A binder to this site on a Rha family transcriptional regulator from Pseudomonadota has to satisfy two kinds of chemistry at once. The largely helical surface offers aromatic and aliphatic side chains to bury, but they lie among charged residues and loop backbone that need polar partners or water.

The target sequence is: MTKQRQPQKARLIRLIKIAQRELGMDDETYRAILMKTGNKDSSTKLTVSELERVLEHMKKCGFKVVPKSKKIGKMTMANDEQSKMIRGLWLELHRLGAVKNPSEYSLSRYVKRITGNDLLQWTTSEQKSKTIETLKKWLDRVNRERKND

The starting binder is a nanobody of 124 residues: QVQLVESGGGLVQAGGSLRLSCAASERTDSFDGLGWFRQAPGKEREFVAAINRADDSLDYADSVKGRFTISRDNNKNTISLQMNSLKPEDTAVYYCAAEDDPGLVTRARYYDHWGQGTQVTVSS

The predicted pose of the binder on its target:
Amino acid sequence: MTKQRQPQKARLIRLIKIAQRELGMDDETYRAILMKTGNKDSSTKLTVSELERVLEHMKKCGFKVVPKSKKIGKMTMANDEQSKMIRGLWLELHRLGAVKNPSEYSLSRYVKRITGNDLLQWTTSEQKSKTIETLKKWLDRVNRERKND
Amino acid sequence: QVQLVESGGGLVQAGGSLRLSCAASERTDSFDGLGWFRQAPGKEREFVAAINRADDSLDYADSVKGRFTISRDNNKNTISLQMNSLKPEDTAVYYCAAEDDPGLVTRARYYDHWGQGTQVTVSS
Repeated sequence: MTKQRQPQKARLIRLIKIAQRELGMDDETYRAILMKTGNKDSSTKLTVSELERVLEHMKKCGFKVVPKSKKIGKMTMANDEQSKMIRGLWLELHRLGAVKNPSEYSLSRYVKRITGNDLLQWTTSEQKSKTIETLKKWLDRVNRERKND
Repeated sequence: QVQLVESGGGLVQAGGSLRLSCAASERTDSFDGLGWFRQAPGKEREFVAAINRADDSLDYADSVKGRFTISRDNNKNTISLQMNSLKPEDTAVYYCAAEDDPGLVTRARYYDHWGQGTQVTVSS
């Protein structure tokens, strides 16, 4: 086994450190994960396969690795008034804590559940109207309960 | 009539692990939110972890981030909470909950269905 896979290993170590920061994970918890995974107290002492297992644990804790080649960010986004309203409602739900992932990708997954279409720009005006009504009901539910607070 | 039944609680030493399981009477795809809450004696019920199916996200209370992981198995109608590096402050009754309509997965009042709870006790 060579230790000269530095670029792959260095990338994994950077991701794991980013994940620790984004998850708010304290050092005691982080070192416990390293010890359980590879019986080591430092990420630099773990093998590539051990580092991959640490990263998988971080993902189970809520860390999201966004692929650089995601096509949604490069495609023409729908810009009609209904699509703008859908995005506005999505962002408002995010502001209120109901939606954690405000990205266009996350919205496209939700739209697919409602309409069956992979992309917002492929939805019909009727499908957009149904999506708007569903999002408004969600927002109304969140706002109604917030008033009771 | 939805039923949720928790299991896997018990007594464990600090630093130990437990895995809680919640058996649902329906497929977990039937719910928009799936969560775990806990209540220690003399305290209000607090949020622990949730799955938000609307945006495919997981949420955790700050006090458990990195130590607890929530998952679901739709084929077995189960929701699980893996609890690692347990501390005495994790001592509580743990409740499984499910949300029929989307709301805020971190807030108990949006959950329509609740289990009866399972006791977790972490000794020093």

Numbering runs sequentially along each chain and follows no antibody scheme. Initially, the binder's CDR2 loop meets the target between Trp90 and Arg113 and at Trp138, while CDR3 lies mainly along target Trp138 to Asp149. All structures and binding outcomes here are computed predictions, not measurements.

The P102Y+Y110E variant is predicted to bind far worse than the starting design. In CDR3, Pro102 originally rests against target Trp138, while binder Tyr110 lies on target Val142 and Glu145 and hydrogen-bonds to the Val142 backbone. The variant cannot be placed reliably, so crowding by the new ring and repulsion between glutamates are only possibilities.

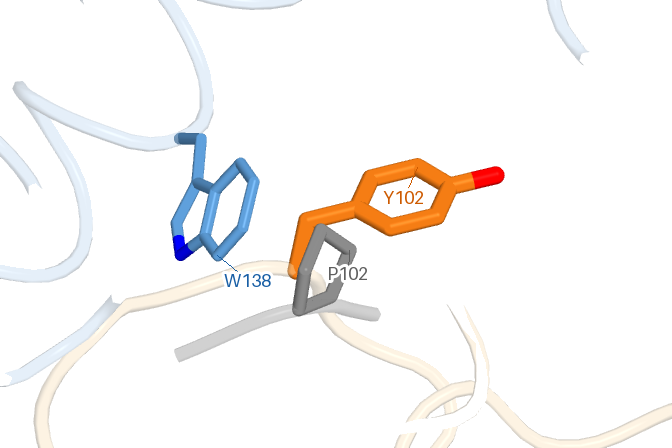
P102Y is laid onto the earlier pose beside target Trp138, with the old side chain gray, the new one orange and the target blue. The close-ups each come from a single predicted structure, whose polar contacts are dashed; the text goes by what most predictions agree on, which may be fewer bonds.

After R53G+G103P, the predicted affinity is much lower. The original residues both form backbone hydrogen bonds, Arg53 of CDR2 with target Arg113 and Gly103 of CDR3 with target Trp138. Proline restricts the backbone and glycine loosens it, so either might disturb a loop, but no dependable pose emerges to tell.

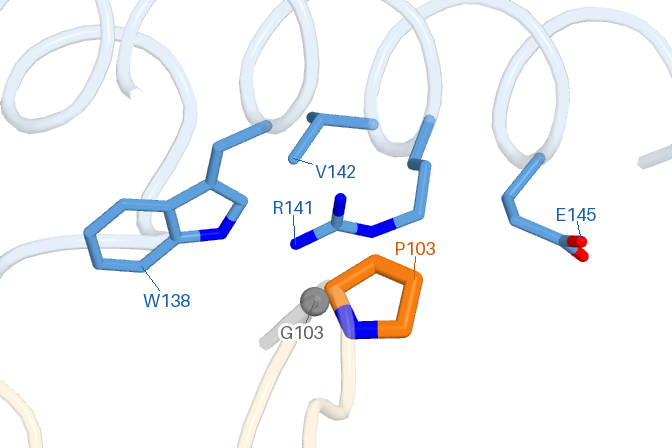
G103P is shown with target Trp138, Arg141, Val142 and Glu145.

Against the starting design, D101R is predicted to make a better binder, and it becomes the best design so far. Asp101 in CDR3 lies against target Arg141. Arginine keeps that contact and adds a backbone hydrogen bond, while binder Leu58 gains contact with target Gly62. These gains apparently outweigh the cost of bringing two positive charges together.

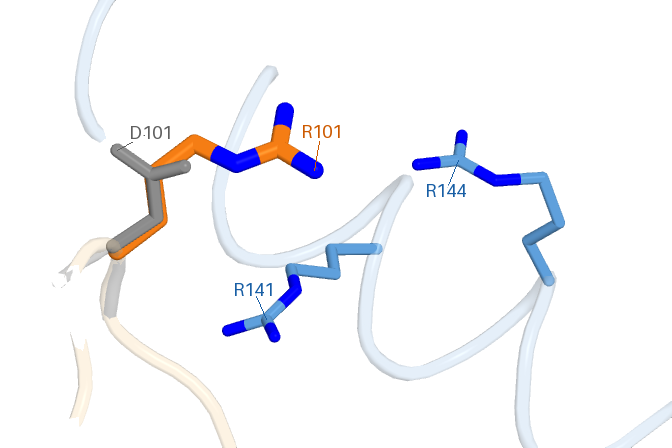
D101R is shown with target Arg141 and Arg144.

A54M, applied to this binder, yields a tighter predicted complex and is carried forward. Ala54 in CDR2 touches target Tyr110 and Trp138, and methionine reaches target Arg113 as well. A longer, flexible nonpolar chain plausibly covers these rings and the arginine stem more fully, offsetting a lost salt bridge between binder Asp59 and target Lys100.

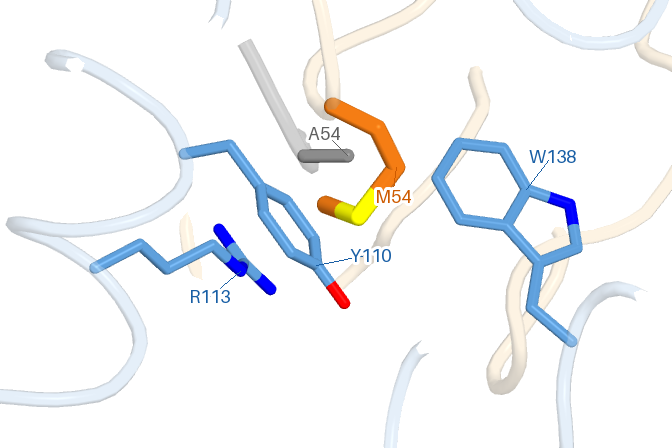
A54M appears among target Tyr110, Arg113 and Trp138.

Owing to R53L+D56E, the modelled complex strengthens, and both CDR2 mutations are kept. Leucine only grazes target Arg113 but removes a positive charge from beside it. Glutamate lies against target Arg109, which the shorter aspartate hardly reaches, and makes a backbone hydrogen bond to target Lys64. Binder Phe31 also gains a backbone bond to target Arg113. Reduced repulsion, longer reach or both could account for the gain.

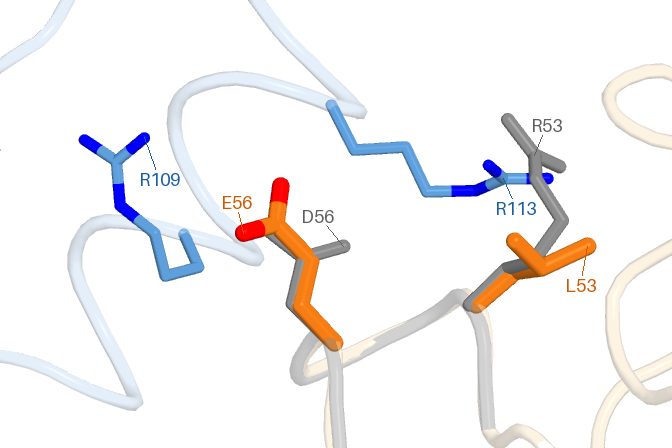
R53L+D56E is shown with target Arg109 and Arg113, the old binder laid onto the new pose.

What D55K+L104F does is sharply reduce predicted binding. Binder Asp55 sits against target Trp90 and hydrogen-bonds to the backbone of target Lys100, while binder Leu104 fits against target Gly97, Ala98 and Val142. Lysine's side chain cannot accept such a bond, and phenylalanine may be too large, although without a trustworthy pose neither can be singled out.

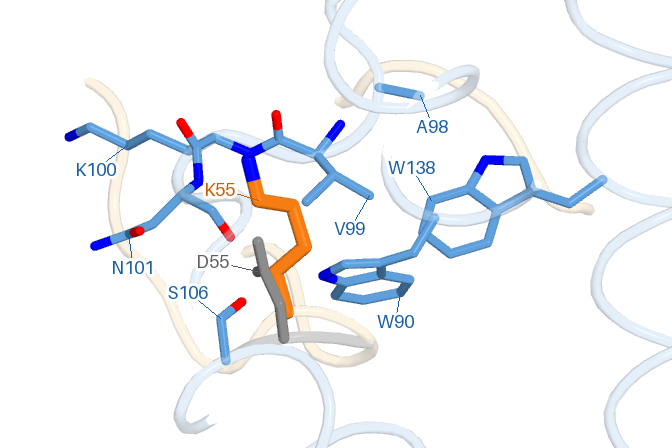
D55K is laid onto the earlier pose near target Trp90, Lys100 and Ser106.

The G103M variant is predicted to bind about as well as the best design so far, and is not adopted. Methionine preserves the backbone bond to target Trp138 and adds packing against target Arg141 and Glu145. Meanwhile CDR2 gains backbone bonds to target Tyr110 and Arg113 but loses contacts with target Lys100 and Arg109, so the changes may cancel.

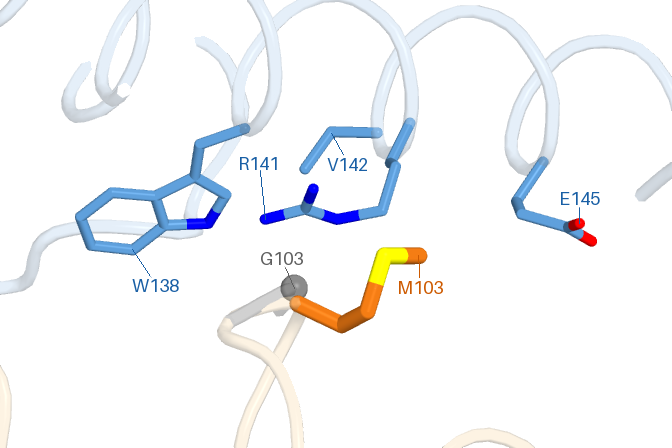
G103M is shown with target Trp138, Arg141, Val142 and Glu145.

After L53D+G103I, the computed affinity is far lower. Binder Asp53, like the leucine, scarcely meets target Arg113. Binder Ile103 keeps the bond to target Trp138 and touches target Arg141, but binder Arg101 loses both its packing and its hydrogen bond there. The branched isoleucine may displace Arg101, though the aspartate could also contribute.

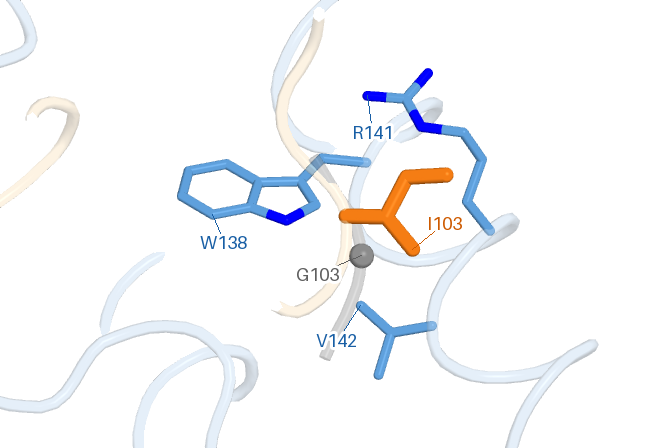
G103I appears beside target Trp138, Arg141 and Val142.

Against the best design so far, N52M is predicted to leave a much poorer binder. Asn52 in CDR2 hydrogen-bonds to the backbone of target Ala98, and methionine trades this for contact with target Trp138. Binder Asp55, Ser57 and Leu58 all lose interactions with target Lys100 too. This suggests that the small amide holds CDR2 in register with the target loop, a role that nonpolar packing does not replace.

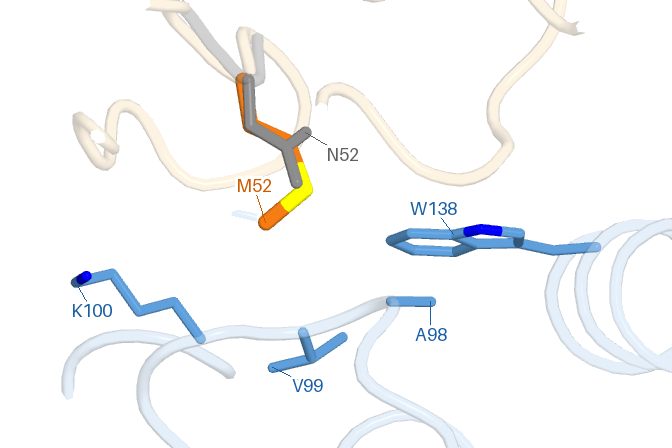
N52M is shown with target Ala98, Val99, Lys100 and Trp138.

L53R+G103F yields a far looser predicted complex. The restored binder Arg53 bonds through its backbone to target Arg113 but brings back the like charge. Binder Phe103 spreads over target Ala98, Val142, Glu145 and Arg146, yet gives up the backbone bond to target Trp138, and binder Leu104 parts from target Val142. The ring may pry CDR3 out of position, but its effect is not separated from the arginine's.

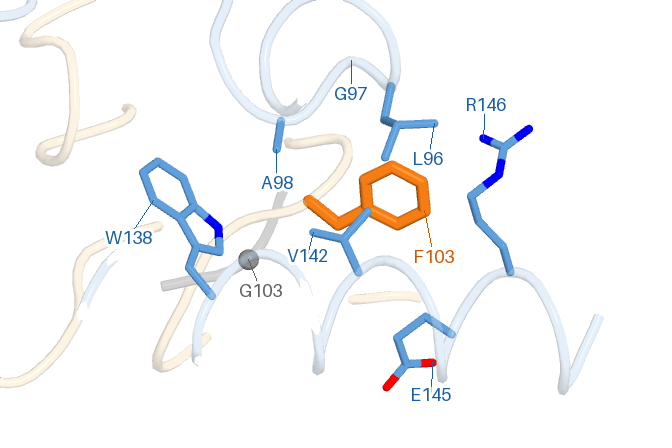
G103F appears among target Ala98, Trp138, Val142, Glu145 and Arg146.

Owing to D55Q+P102W, the modelled complex weakens greatly. Glutamine removes the charge from binder Asp55, which meets target Trp90 and the Lys100 backbone. Tryptophan replaces a compact proline that lies on target Trp138 and bonds through its backbone to target Arg141. No credible pose results, as with the earlier variants that change either position, which hints that small residues suit both.

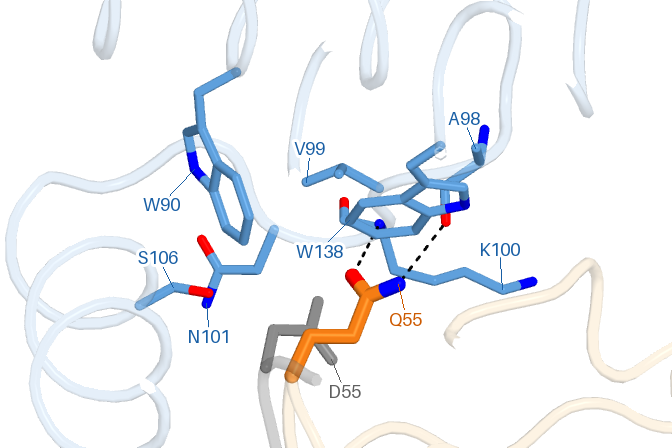
D55Q is shown with target Trp90, Lys100, Asn101 and Ser106.

The effect of E99D+R101Y is to reduce predicted binding. Shortening Glu99 in CDR3 removes its marginal contact with target Arg141. Binder Tyr101 retains the packing and backbone bond there and removes a like charge near target Arg141 and Arg144, so the local contacts do not explain the decline. Farther off, binder Gly66 loses a backbone bond to target His57.

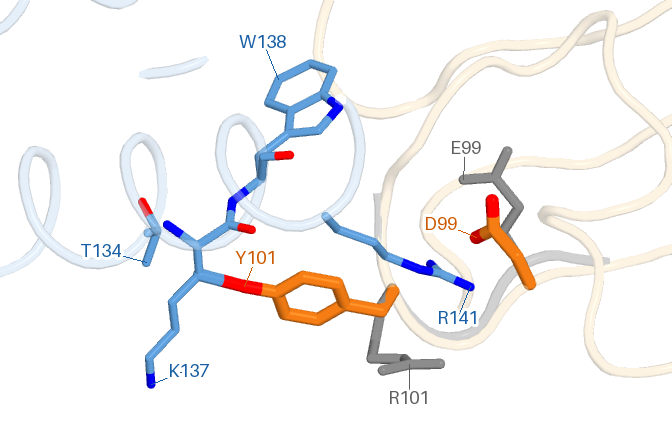
E99D+R101Y is shown with target Thr134, Lys137, Trp138 and Arg141.

The N52G+R101E variant is expected to bind far worse. Binder Gly52 has no side chain to bond with target Ala98 and makes no lasting contact. Binder Glu101 forms a salt bridge with target Arg141 but lacks the backbone bond that arginine makes. Given the earlier single mutations at these positions, both changes may cost something, and the new charge pair does not rescue the design.

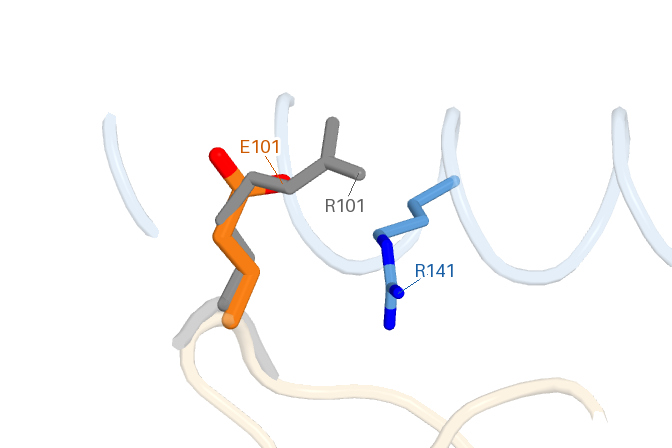
R101E appears beside target Arg141.

After S57G, the predicted affinity is about the same, and the serine is retained. Ser57 in CDR2 rests on target Lys100, whereas glycine merely brushes target Lys64. Binder Asp55 and Leu58 lose hydrogen bonds to target Lys100, while binder Leu53 and Met54 gain them with target Arg113 and Tyr110, in what seems an even exchange.

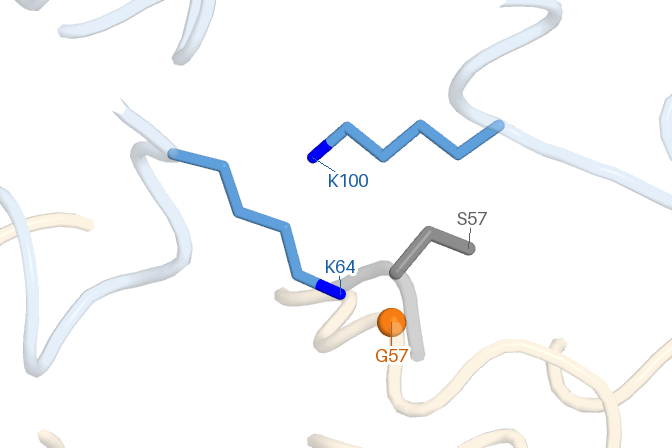
S57G is shown with target Lys64 and Lys100.

Against the best design so far, G103M+L104I is predicted to give a better binder, and both mutations are kept. Binder Met103 again adds packing against target Arg141 and Glu145, and Ile104 touches target Gly97, Ala98 and Val142 just as leucine does. Since G103M alone is neutral, the gain appears to need isoleucine, by itself or together with methionine. The contacts do not reveal why, though its different branching may fit more closely.

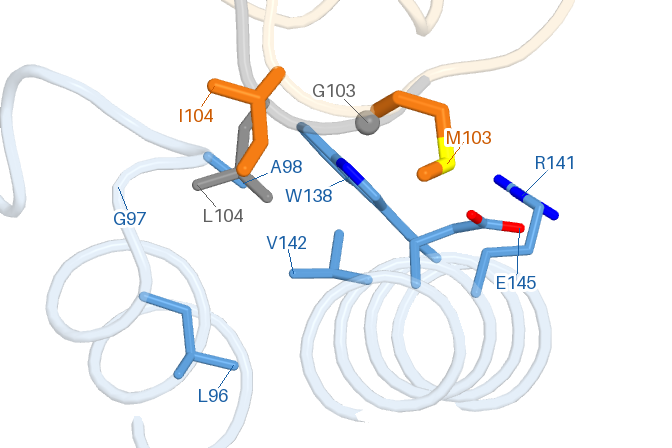
G103M+L104I appears among target Gly97, Ala98, Trp138, Arg141, Val142 and Glu145.

The best design overall carries R53L+A54M+D56E+D101R+G103M+L104I. It has a confidently modelled interface and is predicted to bind far better than the start.

Its sequence is: QVQLVESGGGLVQAGGSLRLSCAASERTDSFDGLGWFRQAPGKEREFVAAINLMDESLDYADSVKGRFTISRDNNKNTISLQMNSLKPEDTAVYYCAAEDRPMIVTRARYYDHWGQGTQVTVSS

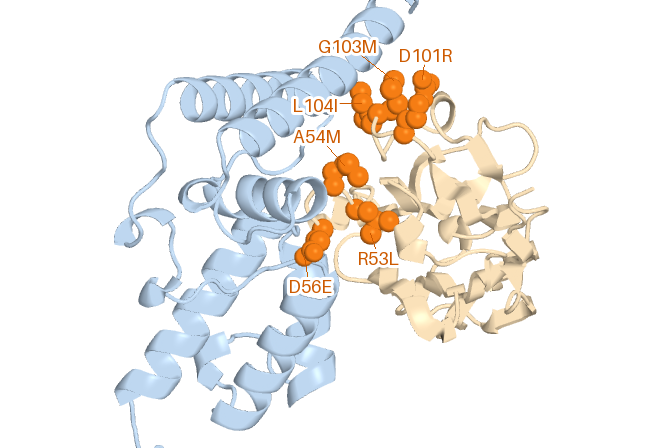
The final complex is shown with the target pale blue, the binder pale orange and the side chains that differ from the start as orange spheres.

The predictions favor a binder that combines backbone hydrogen bonds with moderately sized nonpolar side chains. In CDR2, they favor the amide of Asn52 against the backbone of target Ala98, and a flexible methionine at 54 over target Tyr110, Arg113 and Trp138. Binder Leu53 and Glu56 are favored as a pair, with the small acidic Asp55 left beside target Trp90. In CDR3, the preferred pattern is a long arginine at 101 along target Arg141, a compact proline at 102 on target Trp138, and Met103 with Ile104 covering target Glu145, Val142 and Ala98. Salt bridges from binder Asp32 to target Arg113, and from binder Arg109 to target Glu145 and Asp149, are present at both start and end, although no variant tests them.

The clearest change to avoid is replacing binder Asn52. Aromatic residues at binder positions 102 to 104, proline or isoleucine at 103, and replacements of Asp55 also accompany large predicted losses, though always alongside another mutation. Charge matching and added contact are unreliable guides on their own, and the predictions favor extra packing where both loops stay anchored by their hydrogen bonds.